Engineer: The target is RNA 2',3'-cyclic phosphodiesterase, from Eubacteriales.

Target sequence: MRLFIALPVTRRCREQFWGLSQRLQKWDPQARWERPEKLHLTLAFLGEQPDERAAREALSRVKGREFALTFSHLGRFPGERGDVIFLRPQQSPPLMGLQKQLAQELEQEGIFLEKRPFSPHITLARRGKKEVSWERLPLSPLMLPVRTLSLMESIPSPGGTSYRTLHQIHLEE

Starting binder sequence: EEEEEEVTEDDLDEIEDELIMILGPGFGEYPPDSPYYPEMERAFRRFYRRNLGRRYSYRRLFRRFFR

This is the structural model for those sequences.
């Protein structure tokens, strides 16, 4: 099973995030814009796992209070396949602490994680052209309430990759 | 008769997301003579062996992400 842990863009927030995405598409209509139901902020990629048990145990031990993220910046990651276009949240000590706690719990369950600084973002599009200076476009702030963490499975198919939620935990109010 | 699975653009998109998190943004922008290139190639080879193995050709996949 290919597993990851993420903050989903909940159905309640999807209209705002999708509305923004639709307005941005005019600057690069040839890019591959993500479907609204696939929008998320990844906390950890777990890679190939035999089953969900270790990840579920690790996730069940994560604790914290609810918080919100504010997205006020666009960015791009360059690459050989074109740019990845994303939303970057404002600095969030609760988010960084949450991800650090999660990484520690995953390692205690024997799940290997590469040692890289966490760079939180929501991917909006892929294979973007290099001529657009996304980071210079003005963005009205979007809010995402963070109330749950989801254990997700990536399911490849000829029609594209879909995501299935296997488990969720709730943060305290 | 053994047949390698063709890699789709959607597969490459998902792999790229993982590579960004594992190797950092701009991982494929390093030229081969960069001091960072051997580390990137070693990390990609570990990822490939753990997750993609017999599914895809290593050489074909590497060329999609690295200079």

All structures here are computed, not measured, and every verdict on binding is a forecast resting on a modelled interface score.

Engineer: The first substitution is Glu29→Gln, in the binder's loop after helix 1. It swaps an acid for a neutral side chain of about the same size. How does it fare?

Analyst: It is computed to be favorable, so Gln29 is carried forward into the running best. In the starting design, Glu29 rests against the target's Pro78 and Gly79 but sits close to the target's Glu80, another negative charge. Gln29 keeps both neighbors and gains a hydrogen bond to Glu80. The likely reason is that a repulsion gives way to a polar attraction.

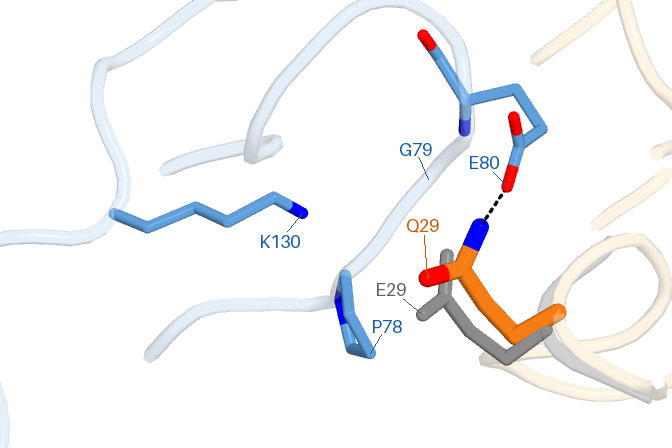
Close-up of Glu29→Gln, with the old side chain in gray, the new one in orange and the target's Pro78, Gly79 and Glu80 in blue. Only one of the repeated predictions is pictured each time, with dashes for its possible hydrogen bonds; a bond that most other predictions lack is treated as absent in the text.

Engineer: Next is Leu23→Ala, near the end of helix 1, which trims a greasy side chain to a stub. What happens?

Analyst: This variant is a poorer predicted binder, and Leu23 stays. The residue itself says little about why, since both leucine and alanine make only slight contact with the target's Arg116. The differences lie elsewhere: Gln29 loses its hydrogen bond to Glu80 and its contact with Gly79, and the binder's Arg50 loses a salt bridge with the target's Glu114. How position 23 would cause that is not visible in the contacts.

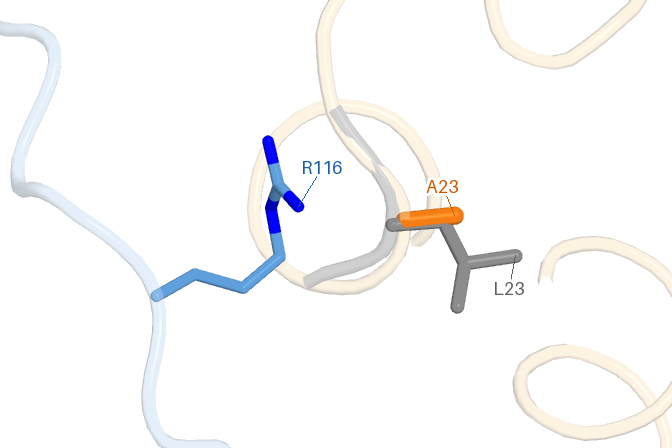
Close-up of Leu23→Ala, with the target's Arg116.

Engineer: Arg50→Lys, in helix 2, keeps the positive charge on a different side chain. Does the prediction move?

Analyst: Hardly at all; the variant performs on a par with the running best in silico, and Arg50 is kept. Arg50 lies against the target's Phe112 and pairs with Glu114. Lys50 gives up both and makes only slight contact with the target's Glu48. Since the result holds without them, those two contacts probably carry little predicted weight.

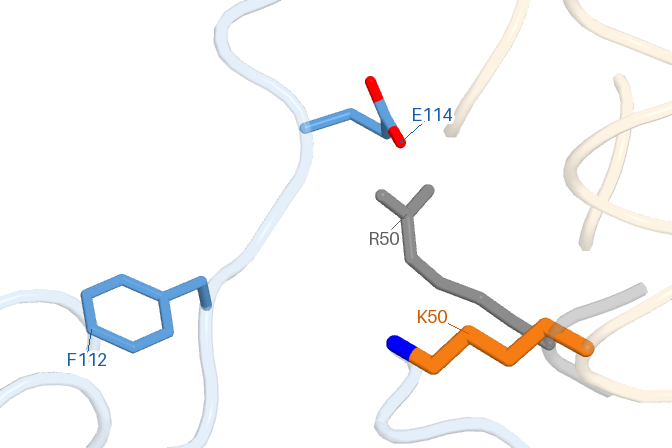
Close-up of Arg50→Lys, with the target's Phe112 and Glu114.

Engineer: Arg64→Glu reverses a charge in helix 3. What does that do?

Analyst: It underperforms in silico, so the running best is unchanged. Arg64 sits near the target's Arg81, like charge beside like, and Glu64 turns that into a salt bridge. Yet helix 1 loses ground: Glu9 drops a backbone hydrogen bond to Arg81, and Asp13 drops its salt bridge with the target's Arg127, though Glu9 picks up a salt bridge with Arg127. The new pairing may simply be offset by these changes.

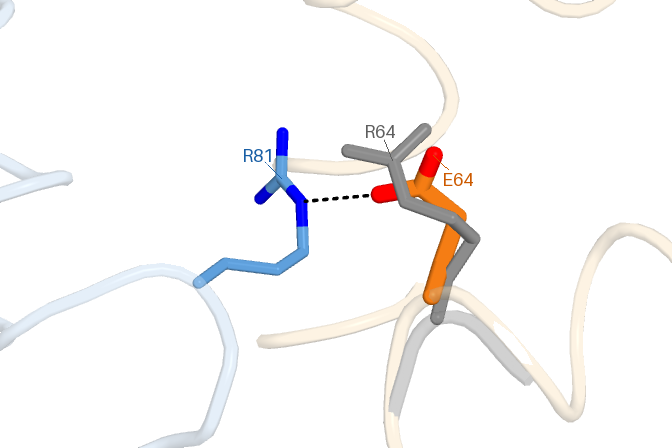
Close-up of Arg64→Glu, with the target's Arg81.

Engineer: Glu18→Asp, in helix 1, keeps the acid but shortens it. Is the length important?

Analyst: The variant is a better predicted binder, and Asp18 joins Gln29 in the running best. Both the old and new side chains form a salt bridge with the target's Arg2 and touch its Phe45, so the direct contacts look alike. What differs is the pose, which shifts: the binder's Glu14 leaves the target's Lys38 and pairs with Arg2, while Glu16 settles against Arg126. A shorter acid may let the helix sit differently, with its charge still in use.

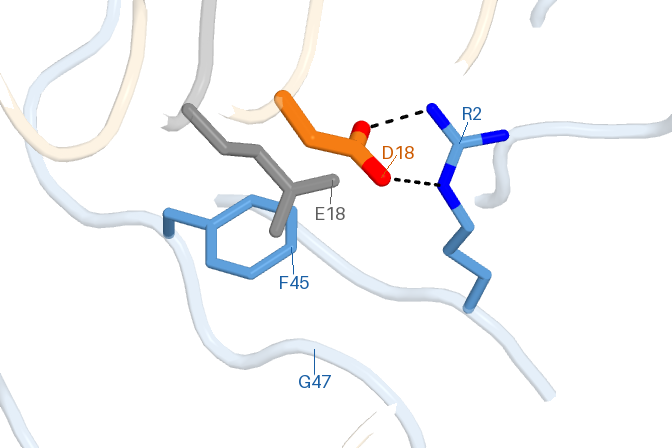
Close-up of Glu18→Asp, with the target's Arg2, Phe45 and Gly47.

Engineer: Now Gly28→Ser, in the loop beside Gln29. It adds a small polar side chain. Any effect?

Analyst: No real change is computed, and Gly28 remains. Glycine makes only light contact with the target's Pro78 and Gly79. Serine sits more firmly against Gly79, and its side chain hydrogen-bonds to the backbone of Glu80. One added hydrogen bond at this edge seems to be worth little in the prediction.

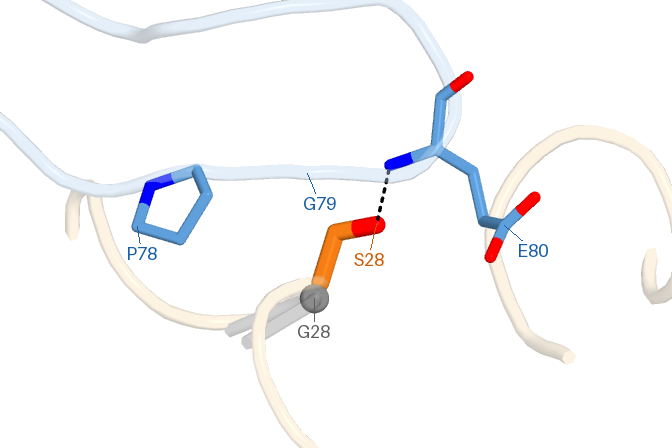
Close-up of Gly28→Ser, with the target's Pro78, Gly79 and Glu80.

Engineer: Asp17→Glu, in helix 1, is the reverse kind of change: same charge, longer reach. How does it score?

Analyst: It is computed to be strongly unfavorable, and Asp17 stays. Asp17 pairs with the target's Arg126 while lying near Glu34, a like charge. Glu17 keeps the Arg126 pairing, hydrogen-bonds to His121 and Thr123, and touches Val84 and Thr123. But the pose shifts, Glu14 loses Arg2 altogether, and Glu16 loses its salt bridge with Arg81. The extra length probably costs the neighboring acids more than it gains locally.

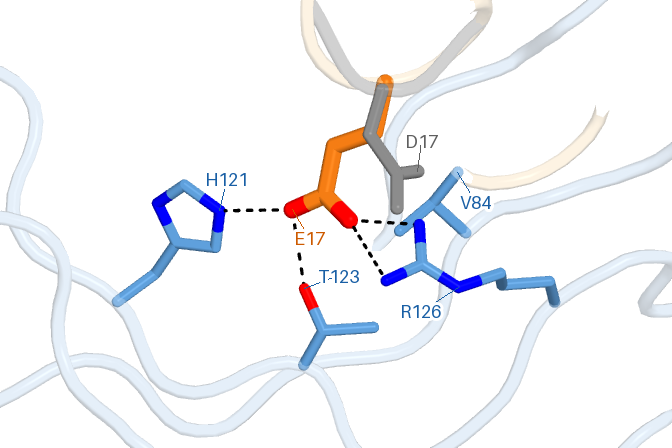
Close-up of Asp17→Glu, the old binder laid onto the new pose, with the target's Val84, His121, Thr123 and Arg126.

Engineer: Glu14→Gln, also in helix 1, removes a charge at nearly constant size. What does the model say?

Analyst: A much poorer predicted binder results, so Glu14 is retained. Glu14 forms a salt bridge with the target's Arg2. Gln14 still lies against Arg2 and gains a contact and a hydrogen bond with Thr161, but a neutral side chain cannot form the salt bridge. The loss of charge next to an arginine is the likely reason.

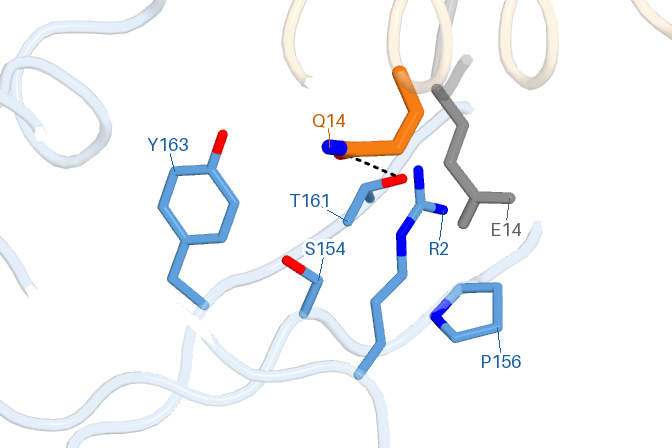
Close-up of Glu14→Gln, with the target's Arg2, Pro156, Thr161 and Tyr163.

Engineer: Ile22→Val, toward the end of helix 1, takes away a single methylene. Can so small a substitution register?

Analyst: It can: the variant underperforms in silico, and Ile22 is kept. Both side chains touch the target's Phe45 and Glu114. Valine fills less space there, which may loosen the fit. Away from the site, Asp13 loses a backbone hydrogen bond to Arg126, and Glu14 and Glu16 lose their packing against Arg2 and Arg126, while Asp10 gains a salt bridge with Arg32.

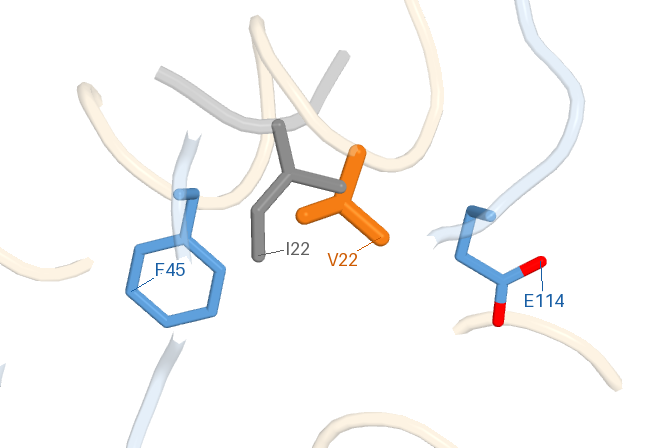
Close-up of Ile22→Val, with the target's Phe45 and Glu114.

Engineer: Phe47→Tyr, in helix 2, keeps the ring and adds a hydroxyl. Which way does it go?

Analyst: It is computed to be unfavorable, leaving Phe47 in place. Either ring rests on the target's Phe45, and no new hydrogen bond appears for the tyrosine. A polar group added to an aromatic contact without a partner of its own may explain the cost. In the same model, Glu16 loses its salt bridge with Arg126.

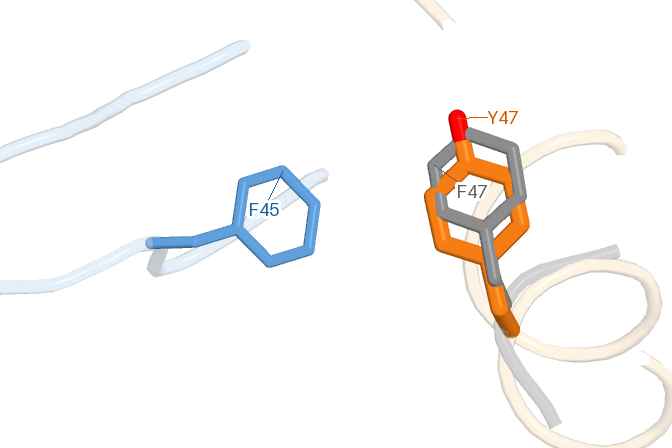
Close-up of Phe47→Tyr, with the target's Phe45.

Engineer: Back to position 23 with Leu23→Ile, which holds the size and greasiness but moves the branch. Does that suit the site?

Analyst: Less well than leucine, as this is a poorer predicted binder and the running best stands. Position 23 now makes a backbone hydrogen bond to the target's Arg116, and Glu14 gains one to Tyr163, yet Glu16 loses its salt bridge with Arg126. Together with the alanine result, this suggests that bulk alone is not enough here and that leucine's shape may matter.

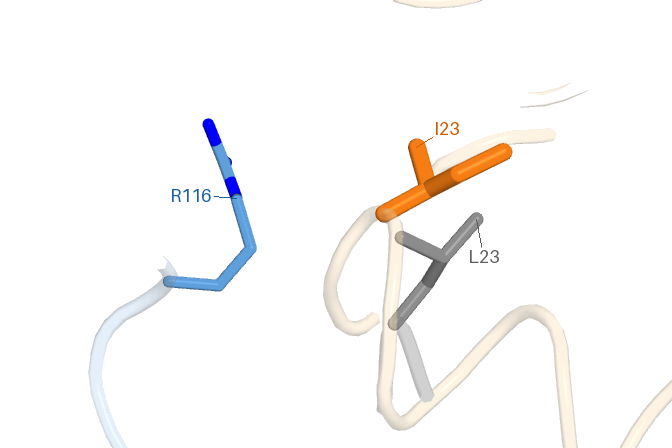
Close-up of Leu23→Ile, with the target's Arg116.

Engineer: Leu12→Lys puts a positive charge on helix 1. What is the forecast?

Analyst: Far worse than the running best, so Leu12 is kept. Leucine lies against the target's Arg81, and lysine still does, but now with a positive charge facing another. Repulsion is the plain inference. Glu14 also turns from Arg2 toward Lys38, and Glu16 loses its salt bridge with Arg126.

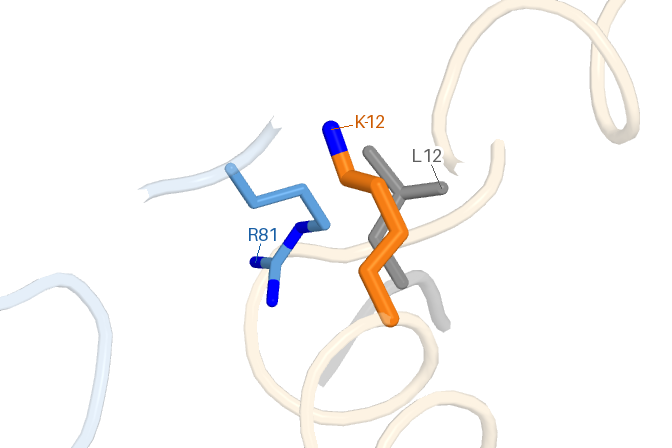
Close-up of Leu12→Lys, with the target's Arg81.

Engineer: Position 64 returns with Arg64→Ile, which has no charge at all. Does that help beside Arg81?

Analyst: No, it underperforms in silico, and Arg64 survives again. Ile64 rests on the target's Arg81, and the like charges are gone. The pose shifts, however, with Asp13 losing its backbone hydrogen bond to Arg126. Neither an opposite charge nor a neutral side chain beats arginine here, so easing this apparent clash is not sufficient; the contacts do not show what arginine contributes.

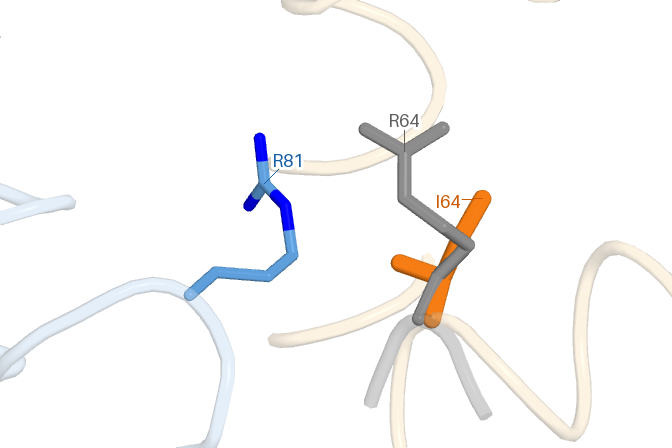
Close-up of Arg64→Ile, with the target's Arg81.

Engineer: Next door in helix 3, Phe65→Gln exchanges an aromatic ring for a polar chain. And the outcome?

Analyst: It is computed to be strongly unfavorable, and Phe65 stays. The phenylalanine covers the target's Arg81. With glutamine, the model does not settle on a trustworthy arrangement, so there are no new contacts to compare. Losing a large aromatic surface is a reasonable explanation, though not one the model can confirm.

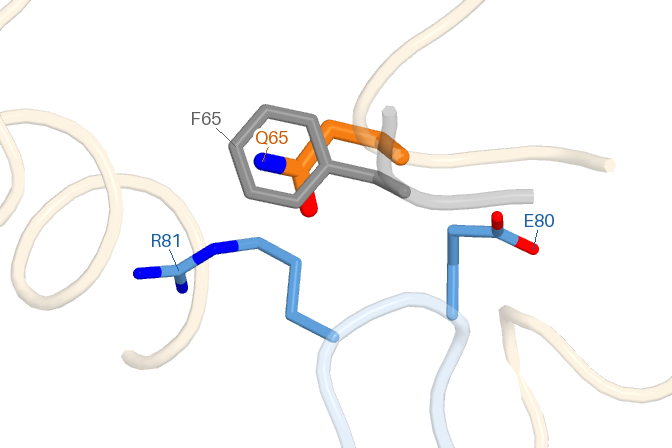
Close-up of Phe65→Gln, with the target's Glu80 and Arg81.

Engineer: Ala43→Asn, in helix 2, makes a small residue larger and polar. How is that received?

Analyst: Badly: it is a much poorer predicted binder, and Ala43 remains. Alanine grazes the target's Glu114, whereas asparagine has no lasting contact with the target. The pose shifts and Glu16 loses its salt bridge with Arg126. The added size or polarity may be poorly tolerated, but one variant cannot separate the two.

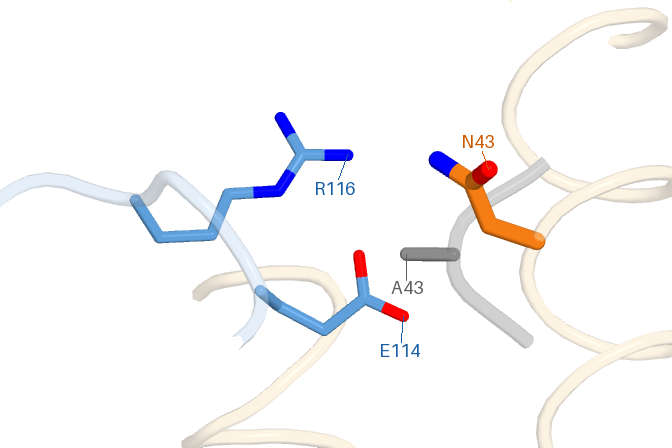
Close-up of Ala43→Asn, with the target's Glu114 and Arg116.

Engineer: Arg46→Lys, also in helix 2, is another charge-preserving swap. Does it behave like the one at position 50?

Analyst: It does not; this one falls far below the running best in silico, and Arg46 is kept. Lys46 retains the salt bridge with the target's Glu114, so the local contact fails to explain the drop. The pose shifts, and Glu16 again loses its salt bridge with Arg126. Charge alone evidently does not make lysine equivalent to arginine here.

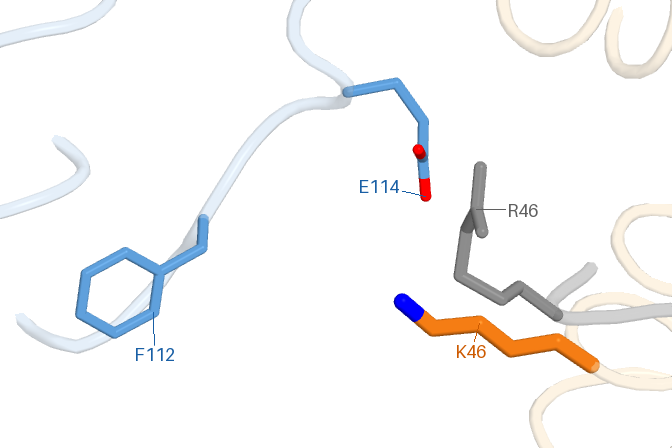
Close-up of Arg46→Lys, with the target's Phe112 and Glu114.

Engineer: Glu16→Lys reverses the charge of that helix 1 acid itself. What is predicted?

Analyst: A large loss, so Glu16 stays. Glu16 forms salt bridges with the target's Arg81 and Arg126. No dependable pose emerges for the lysine variant, so its contacts cannot be read, but a positive charge placed near two arginines would be expected to repel them.

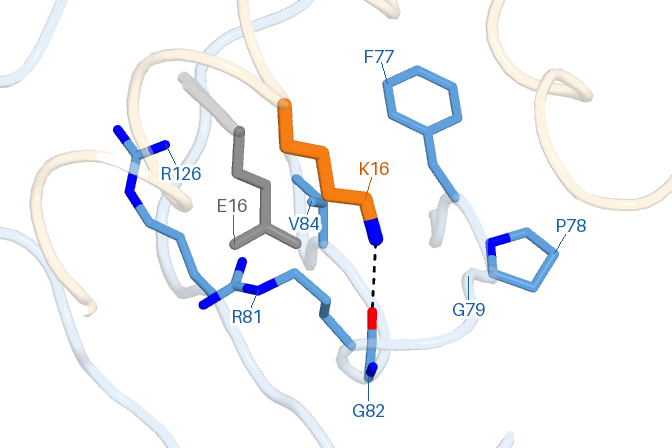
Close-up of Glu16→Lys, with the target's Arg81, Val84 and Arg126.

Engineer: Asp13→Phe, in the same helix, trades an acid for a large aromatic. How does it compare?

Analyst: It is computed to be highly unfavorable, and Asp13 is retained. Asp13 forms salt bridges with four target arginines: Arg32, Arg81, Arg126 and Arg127. Phe13 lies against Arg32 and Arg127 and keeps the backbone hydrogen bond to Arg126, but has no charge to offer. Losing those salt bridges is the likely cause.

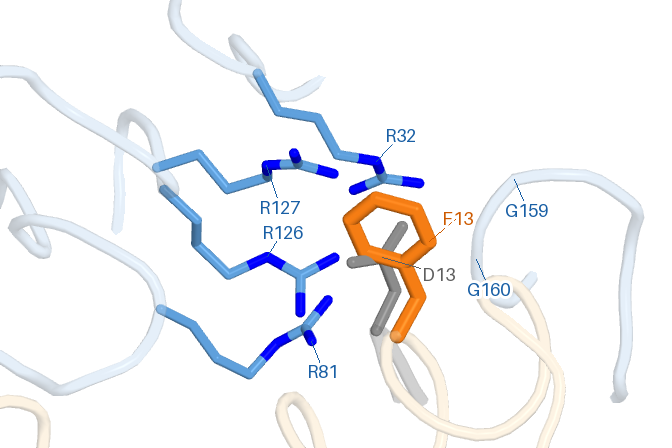
Close-up of Asp13→Phe, with the target's Arg32, Arg81, Arg126 and Arg127.

Engineer: Which design comes out on top overall?

Analyst: The one carrying Glu29→Gln and Glu18→Asp, a far better predicted binder than the starting design.

Final binder sequence: EEEEEEVTEDDLDEIEDDLIMILGPGFGQYPPDSPYYPEMERAFRRFYRRNLGRRYSYRRLFRRFFR

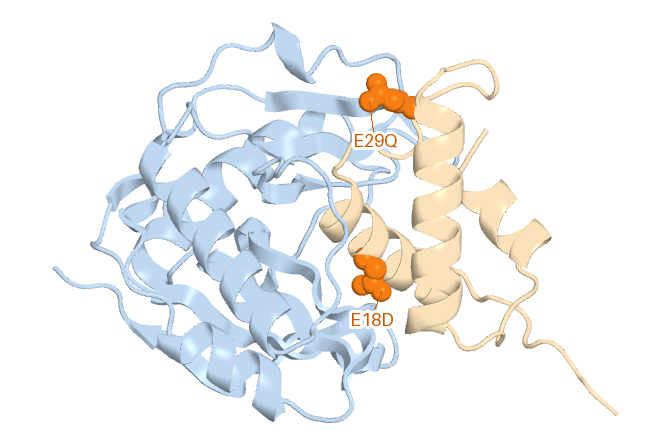
The whole final complex, with the target in pale blue, the binder in pale orange and the changed side chains, Asp18 and Gln29, as orange spheres.

Engineer: So what does this target want from a binder?

Analyst: Above all, the predictions favor an acidic face on helix 1, set against the target's Arg2, Arg32, Arg81, Arg126 and Arg127. Positions 13, 14 and 16 call for their acids: replacing any of them with a neutral or positive side chain is predicted to cost a lot. Length counts too. Aspartate is favored over glutamate at 17 and 18, although the gain at 18 was seen only with Gln29 already present.

Around that face, the predictions favor greasy side chains: Leu12 and Phe65 against Arg81, and Ile22 and Phe47 against Phe45. Leu23 is preferred to both alanine and isoleucine, for reasons the contacts leave open. Near the target's Glu80, a neutral polar residue at 29 is favored over an acid.

Arginine is favored at 46 and 64, while 50 accepts lysine and 28 accepts serine with little predicted change. What to avoid is positive charge on helix 1 facing the arginines, polar replacements at 47 and 65, and asparagine at 43. New local contacts are also a weak guide: several variants gain them and are still predicted to bind less well, often as the acids of helix 1 lose theirs.